Biochemist: The target is a rubredoxin from Hyphomicrobiales, possibly one domain of it: MLLVTDTRRGLLALLAAALGVVALRRQARADEPSRDCPTRDCGWVYDPAIGDPDHGVPPGVAFADLPDDWACPNCGRIKDLW

The starting binder is a nanobody, numbered sequentially along its chain: QVQLVESGGGLVQAGGSLRLSCAASGSDIRILFAGWYRQAPGKQREVVATSDHRGVTTYADSVKGRFTISRDNDKNTVDLQMNNLKPEDTADYYCRALILRGNGDVDLYWGQGTQVTVSS

Predicted complex (target, then binder):
Amino acid sequence: MLLVTDTRRGLLALLAAALGVVALRRQARADEPSRDCPTRDCGWVYDPAIGDPDHGVPPGVAFADLPDDWACPNCGRIKDLW
Amino acid sequence: QVQLVESGGGLVQAGGSLRLSCAASGSDIRILFAGWYRQAPGKQREVVATSDHRGVTTYADSVKGRFTISRDNDKNTVDLQMNNLKPEDTADYYCRALILRGNGDVDLYWGQGTQVTVSS
Repeated sequence: MLLVTDTRRGLLALLAAALGVVALRRQARADEPSRDCPTRDCGWVYDPAIGDPDHGVPPGVAFADLPDDWACPNCGRIKDLW
Repeated sequence: QVQLVESGGGLVQAGGSLRLSCAASGSDIRILFAGWYRQAPGKQREVVATSDHRGVTTYADSVKGRFTISRDNDKNTVDLQMNNLKPEDTADYYCRALILRGNGDVDLYWGQGTQVTVSS
């Protein structure tokens, strides 16, 4: 996807960026490292490349941009306690 | 220390009801997330019902309309009302909770389990 769709990739990033700025940040943040759930014995990992689609978070959403009421889908640890 | 203690299990005829209760022991604790899970002989443990930090509940498809999870944050209890029980509901039932303690620690706890047997 990376270089193969350079015009599409650039266009999508810019056009959705205002959305568009959010979309650019989503693309850049999709390359960010995964975050392990800090709860001992949980083991769930937030991967920005996957998101949390079952809870309305598509791929490409950085952890910082998760909704304020988001919680780990496995153990329920709220975002503010990550 | 925090412990989760289940009660209410037992033997019941098909079509009957049971209420499971899970009490979290300890002072200065808050349940952030809780759920009931079950494991039937020869099967993997599965989620039955959950209640999240907002009080939003989820249910396994096999129990929807028959089971109700509820919490009492003043008593630190999580209950599972099980109605119209079927032999397929026979399993060990486990309470699981994410608990915030007054010192700021957040940990998962499991109860020891309570057996439910539904006879036909």

How does it sit?

Structural biologist: The structures and binding effects here are all computed, not measured. The nanobody lies against the target's loops. In CDR1, Phe33 rests on target Cys75 and Gly76. In CDR2, His53 hydrogen-bonds to the backbone of target Asp69 and touches Ile78, while Arg54 pairs with Asp69. CDR3 reaches target Thr39, Arg40, Cys42, Asn74, Cys75 and Arg77.

Biochemist: What does L32M/V106Y/D107P/L108P do?

Structural biologist: Binder Leu32 grazes target Leu81, Val106 touches Arg77, Asp107 pairs with Arg40, and Leu108 covers Thr39, Cys42 and Cys75. This mutant scores far below the start, with no reliable pose. Consecutive prolines may distort CDR3, besides costing a salt bridge.

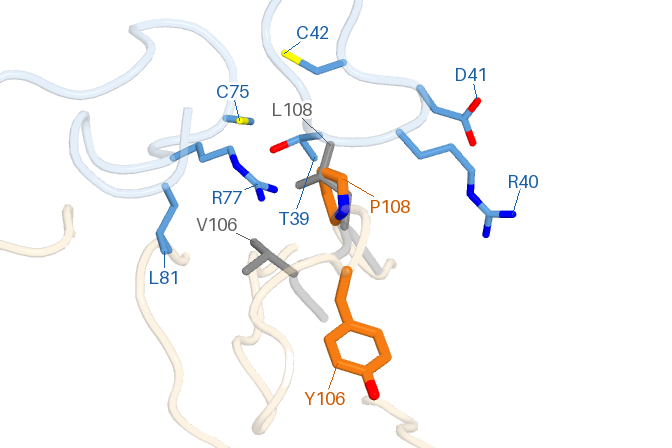
L108P and V106Y near target Thr39, Cys42, Cys75 and Arg77, with old side chains gray, new ones orange and target residues blue. The close-ups each come from a single predicted structure, whose polar contacts are dashed; the text counts only contacts that most of the models share.

Biochemist: And R96K/L98A?

Structural biologist: Arg96 hydrogen-bonds to the target's Asn74 backbone, and Leu98 lies against Thr39, Cys75 and Arg77. Predicted binding is far worse, and the placement is uncertain. Lysine may not reproduce that bond, and alanine offers little packing surface.

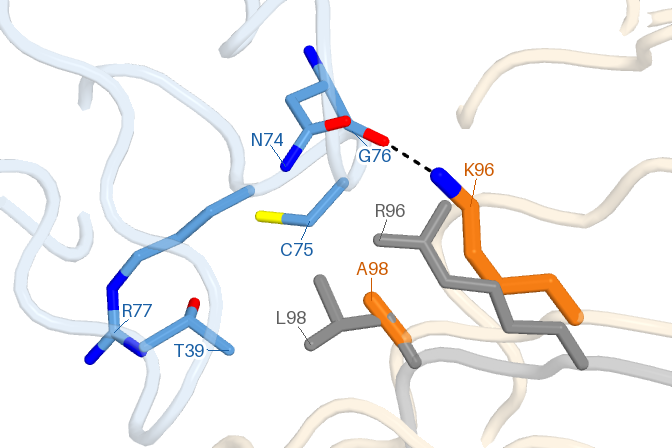
L98A and R96K beside target Asn74, Cys75 and Arg77.

Biochemist: What about L32G/F33L/R96Q?

Structural biologist: These alter the contacts with target Leu81, Cys75 and Gly76, and Asn74, respectively. The mutant falls far behind in the prediction, without a settled pose. Glutamine may be too short to replace arginine, and glycine may loosen CDR1.

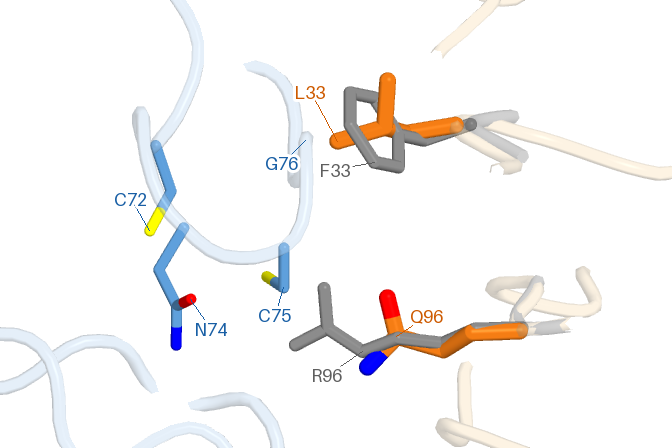
F33L and R96Q by target Asn74, Cys75 and Gly76.

Biochemist: Suppose we take L32F/F33Y/R96K/L98A.

Structural biologist: That changes the same three positions, plus Leu98 on target Thr39, Cys75 and Arg77. A much weaker binder is expected, with no dependable pose. R96K/L98A already does this alone, so we learn little about the aromatics.

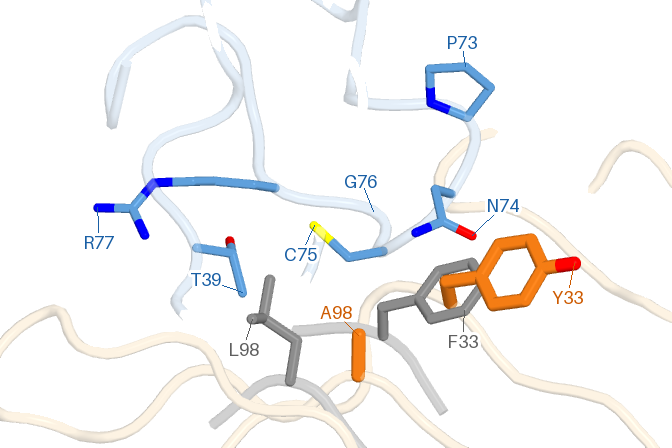
F33Y and L98A near target Thr39, Cys75 and Gly76.

Biochemist: How about R96Y/L98V?

Structural biologist: Again the residues on the target's Asn74 backbone and around Cys75 change. The pair is predicted to be very harmful, leaving no convincing complex. Tyrosine lacks arginine's flexible reach, and valine may fall short of the surface.

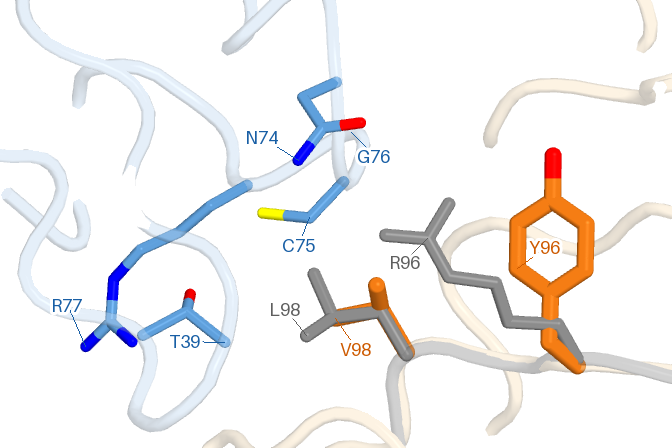
L98V and R96Y facing target Asn74, Cys75 and Arg77.

Biochemist: What happens with R54S/D107N/L108V?

Structural biologist: Arg54 and Asp107 pair with target Asp69 and Arg40, and Leu108 covers Thr39 and two cysteines. It scores far below the start, with no trustworthy pose. Losing both salt bridges is a plausible cause, though the smaller valine could contribute.

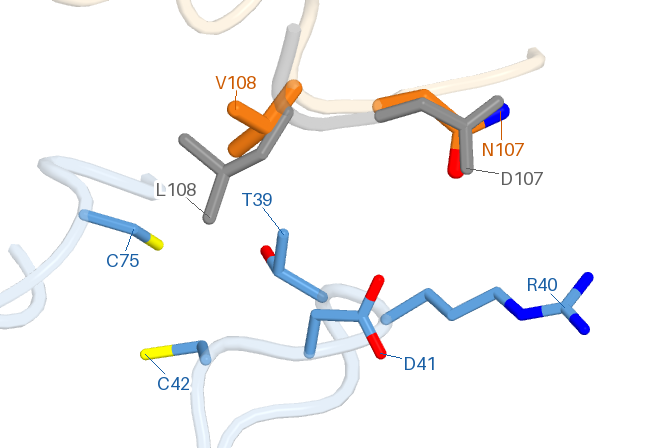
L108V and D107N near target Thr39, Arg40 and Cys42.

Biochemist: And F33M/R96W/L108N?

Structural biologist: Phe33 and Leu108 both touch target Cys75, while Arg96 holds Asn74. The mutant is predicted to bind far worse and finds no clear placement. Tryptophan may crowd the loop, and polar asparagine probably suits the cysteine patch poorly.

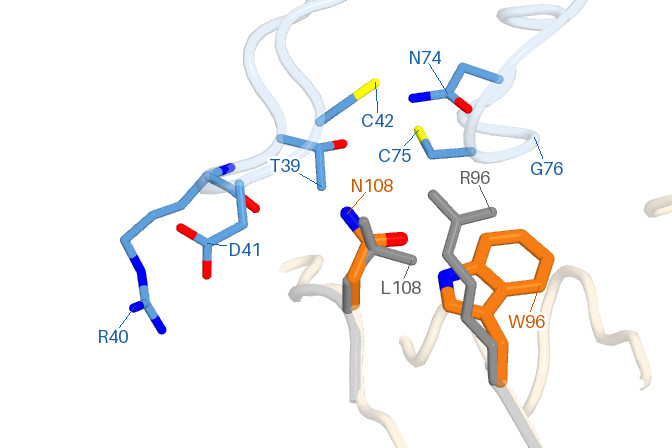
L108N and R96W by target Cys42, Asn74 and Cys75.

Biochemist: What of F33L/V106P/L108I?

Structural biologist: Phe33 sits on target Cys75 and Gly76, Val106 on Arg77, and Leu108 on Thr39, Cys42 and Cys75. This one comes out ahead in the prediction and becomes the working design. Leu33 keeps its partners, Pro106 adds target Leu81, and Ile108 holds Thr39 and Cys75. Binder Leu98 gains Gly76, and Asp105 now pairs with Arg77. Proline may steady CDR3 while the others preserve nonpolar packing, but the credit can't be divided.

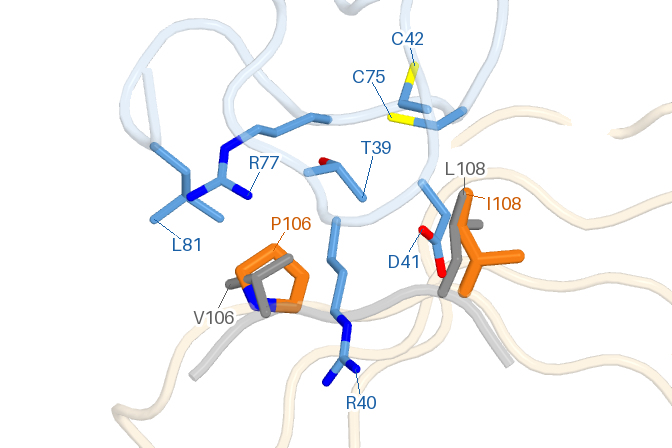
L108I and V106P against target Thr39, Cys75, Arg77 and Leu81.

Biochemist: From there, L32P/L98F/L100I/D107G?

Structural biologist: Leu32 brushes target Gly76, Ile78 and Leu81, Leu98 covers Cys75 through Arg77, Leu100 touches Leu81, and Asp107 only skims Arg40 in this model. The mutant scores below the working design. Pro32 packs on Gly76 and Ile78, Phe98 keeps its partners, Ile100 adds Ile78, and binder Val56 meets target His55. However, Gly107 makes no lasting contact, Asp105 and Pro106 lose Arg77, and His53 loses Ile78. Those losses may outweigh the gains.

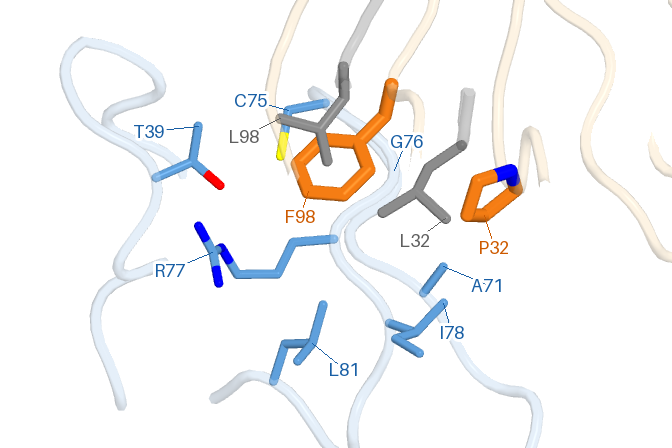
L98F and L32P near target Cys75, Gly76, Arg77 and Ile78.

Biochemist: What does L32F/V56I give?

Structural biologist: Leu32 has only that glancing contact, and Val56 has no steady partner. The mutant is expected to be a stronger binder, and both swaps join the working design. Phe32 packs against target Ile78 and Leu81, while Ile56 stays clear. The larger ring probably reaches this hydrophobic patch better, though it isn't isolated here.

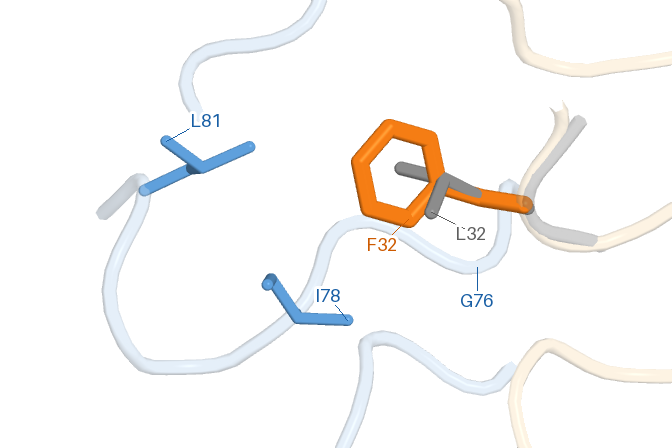
L32F beside target Gly76, Ile78 and Leu81.

Biochemist: Then A34V/T57P/D105E?

Structural biologist: Ala34 and Thr57 make no steady target contact, and Asp105 pairs with target Arg77. Together the swaps are predicted to be harmless but no help, so the working design stays. Glu105 keeps the charge and the salt bridge, although binder Pro106 slips off Leu81.

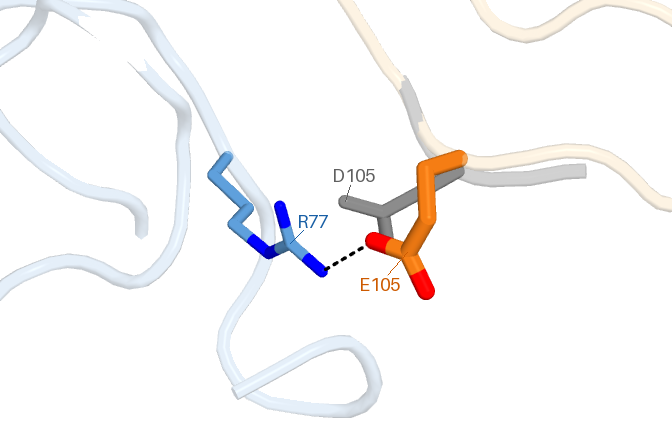
D105E with target Arg77.

Biochemist: And F32L/L33F/D105E/I108L?

Structural biologist: Phe32 lies on target Ile78 and Leu81, Leu33 on Cys75 and Gly76, Asp105 on Arg77, and Ile108 on Thr39, Cys75 and, in this design, Cys42. Predicted binding is worse. Leu32 loses its hold while the other three keep their partners, which suggests the ring matters.

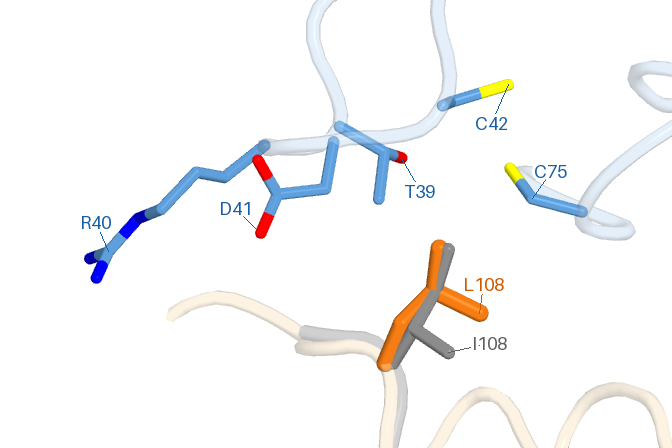
I108L near target Thr39, Cys42 and Cys75.

Biochemist: What about just A34V/D105E?

Structural biologist: Ala34 is off the interface, and Asp105 bridges to target Arg77. It scores far below the working design, with no credible pose. Only the absence of T57P separates it from the harmless triple. The contacts don't explain that; Pro57 may compensate, or the prediction may be fragile.

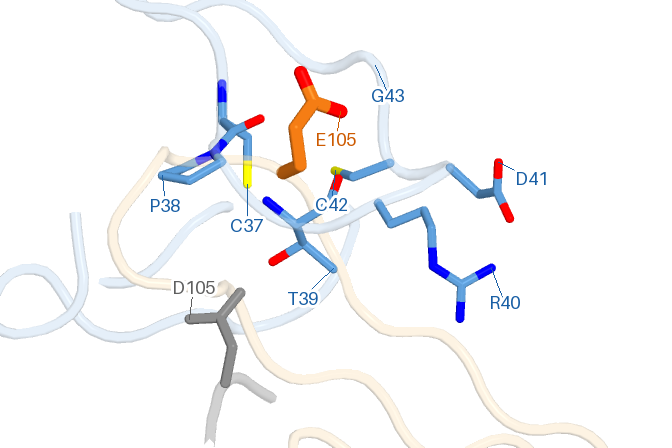
D105E with the target stretch from Cys37 to Gly43.

Biochemist: How does R30S/F32L/L33H/D107G fare?

Structural biologist: Arg30 grazes target Ile78, Phe32 covers Ile78 and Leu81, Leu33 covers Cys75 and Gly76, and Asp107 now pairs with Arg40. The set is predicted to be very harmful. Ser30 and Gly107 lack steady contacts, and Leu32 scarcely reaches Leu81. His33 keeps its partners but is more polar. Lost packing and the missing salt bridge probably add up.

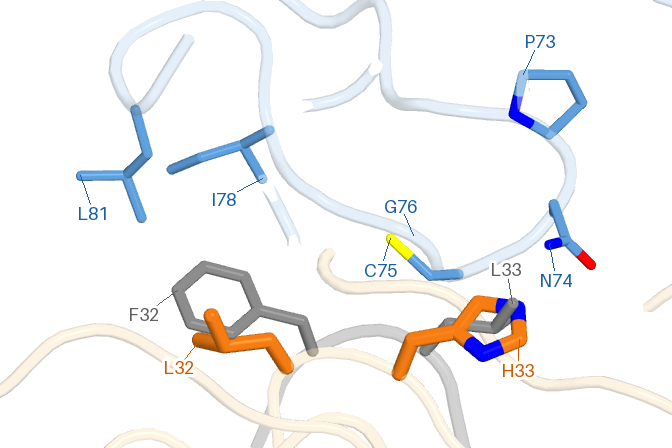
L33H and F32L by target Cys75, Gly76, Ile78 and Leu81.

Biochemist: And F32V/L98I/I108L?

Structural biologist: Phe32 touches target Ile78 and Leu81, Leu98 spans Cys75 through Arg77, and Ile108 meets Thr39 and both cysteines. It ends far behind in the prediction, its placement unresolved. All three stay hydrophobic, so shape probably matters: valine is short, and isoleucine branches closer to the backbone than Leu98 does.

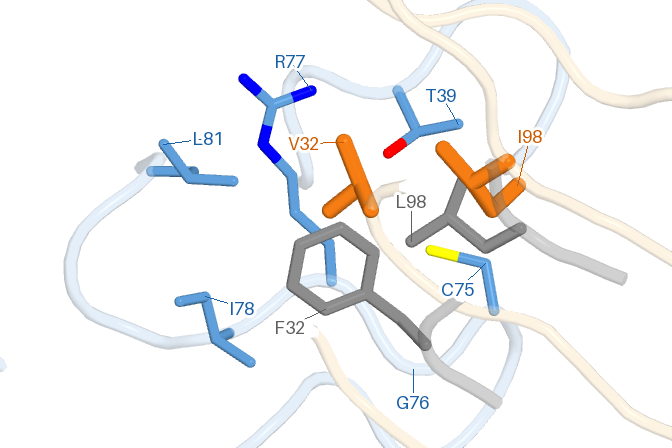
L98I and F32V near target Cys75, Arg77, Ile78 and Leu81.

Biochemist: What about D28I/A34V/T57P/R101E?

Structural biologist: None of those binder residues has a steady target contact. The mutant scores above the working design and replaces it. The new residues make no steady contacts either, so any explanation is indirect, perhaps loop shape or charge.

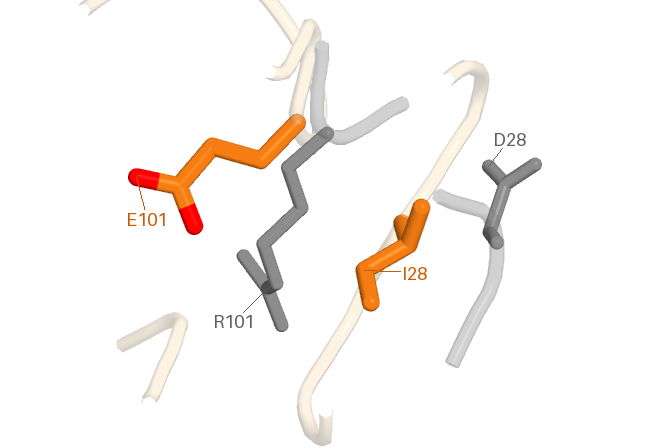
D28I and R101E, with no target residue close enough to be drawn.

Biochemist: Which design is best overall?

Structural biologist: That one, which is predicted to bind far better than the start, with a confidently modelled interface. It carries D28I/L32F/F33L/A34V/V56I/T57P/R101E/V106P/L108I: QVQLVESGGGLVQAGGSLRLSCAASGSIIRIFLVGWYRQAPGKQREVVATSDHRGIPTYADSVKGRFTISRDNDKNTVDLQMNNLKPEDTADYYCRALILEGNGDPDIYWGQGTQVTVSS

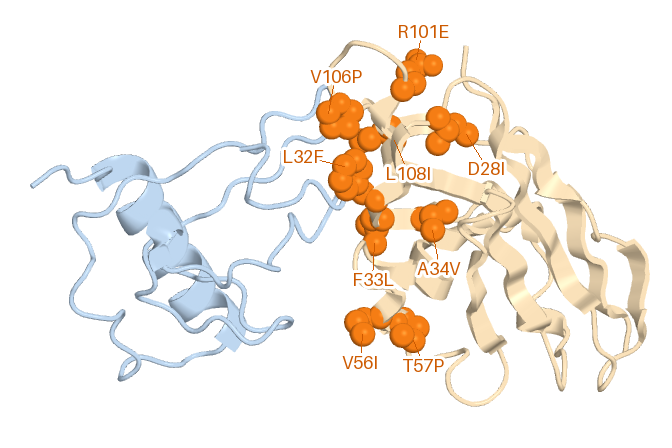
The final complex, with the target pale blue, the binder pale orange and changed side chains as orange spheres.

Biochemist: So what does this target want?

Structural biologist: The predictions favor nonpolar packing around target Cys75, supplied by binder Leu33, Leu98 and Ile108, with Phe32 on the Ile78 and Leu81 patch and Pro106 against Leu81. They also favor polar anchors: His53 and Arg54 at target Asp69, Arg96 at the Asn74 backbone, and acids at 105 and 107 facing Arg77 and Arg40. They argue against replacing Arg96, removing those charges, shrinking Phe32 or Leu98, or putting polar residues against the cysteines. Since the swaps come in groups, each single preference remains an inference.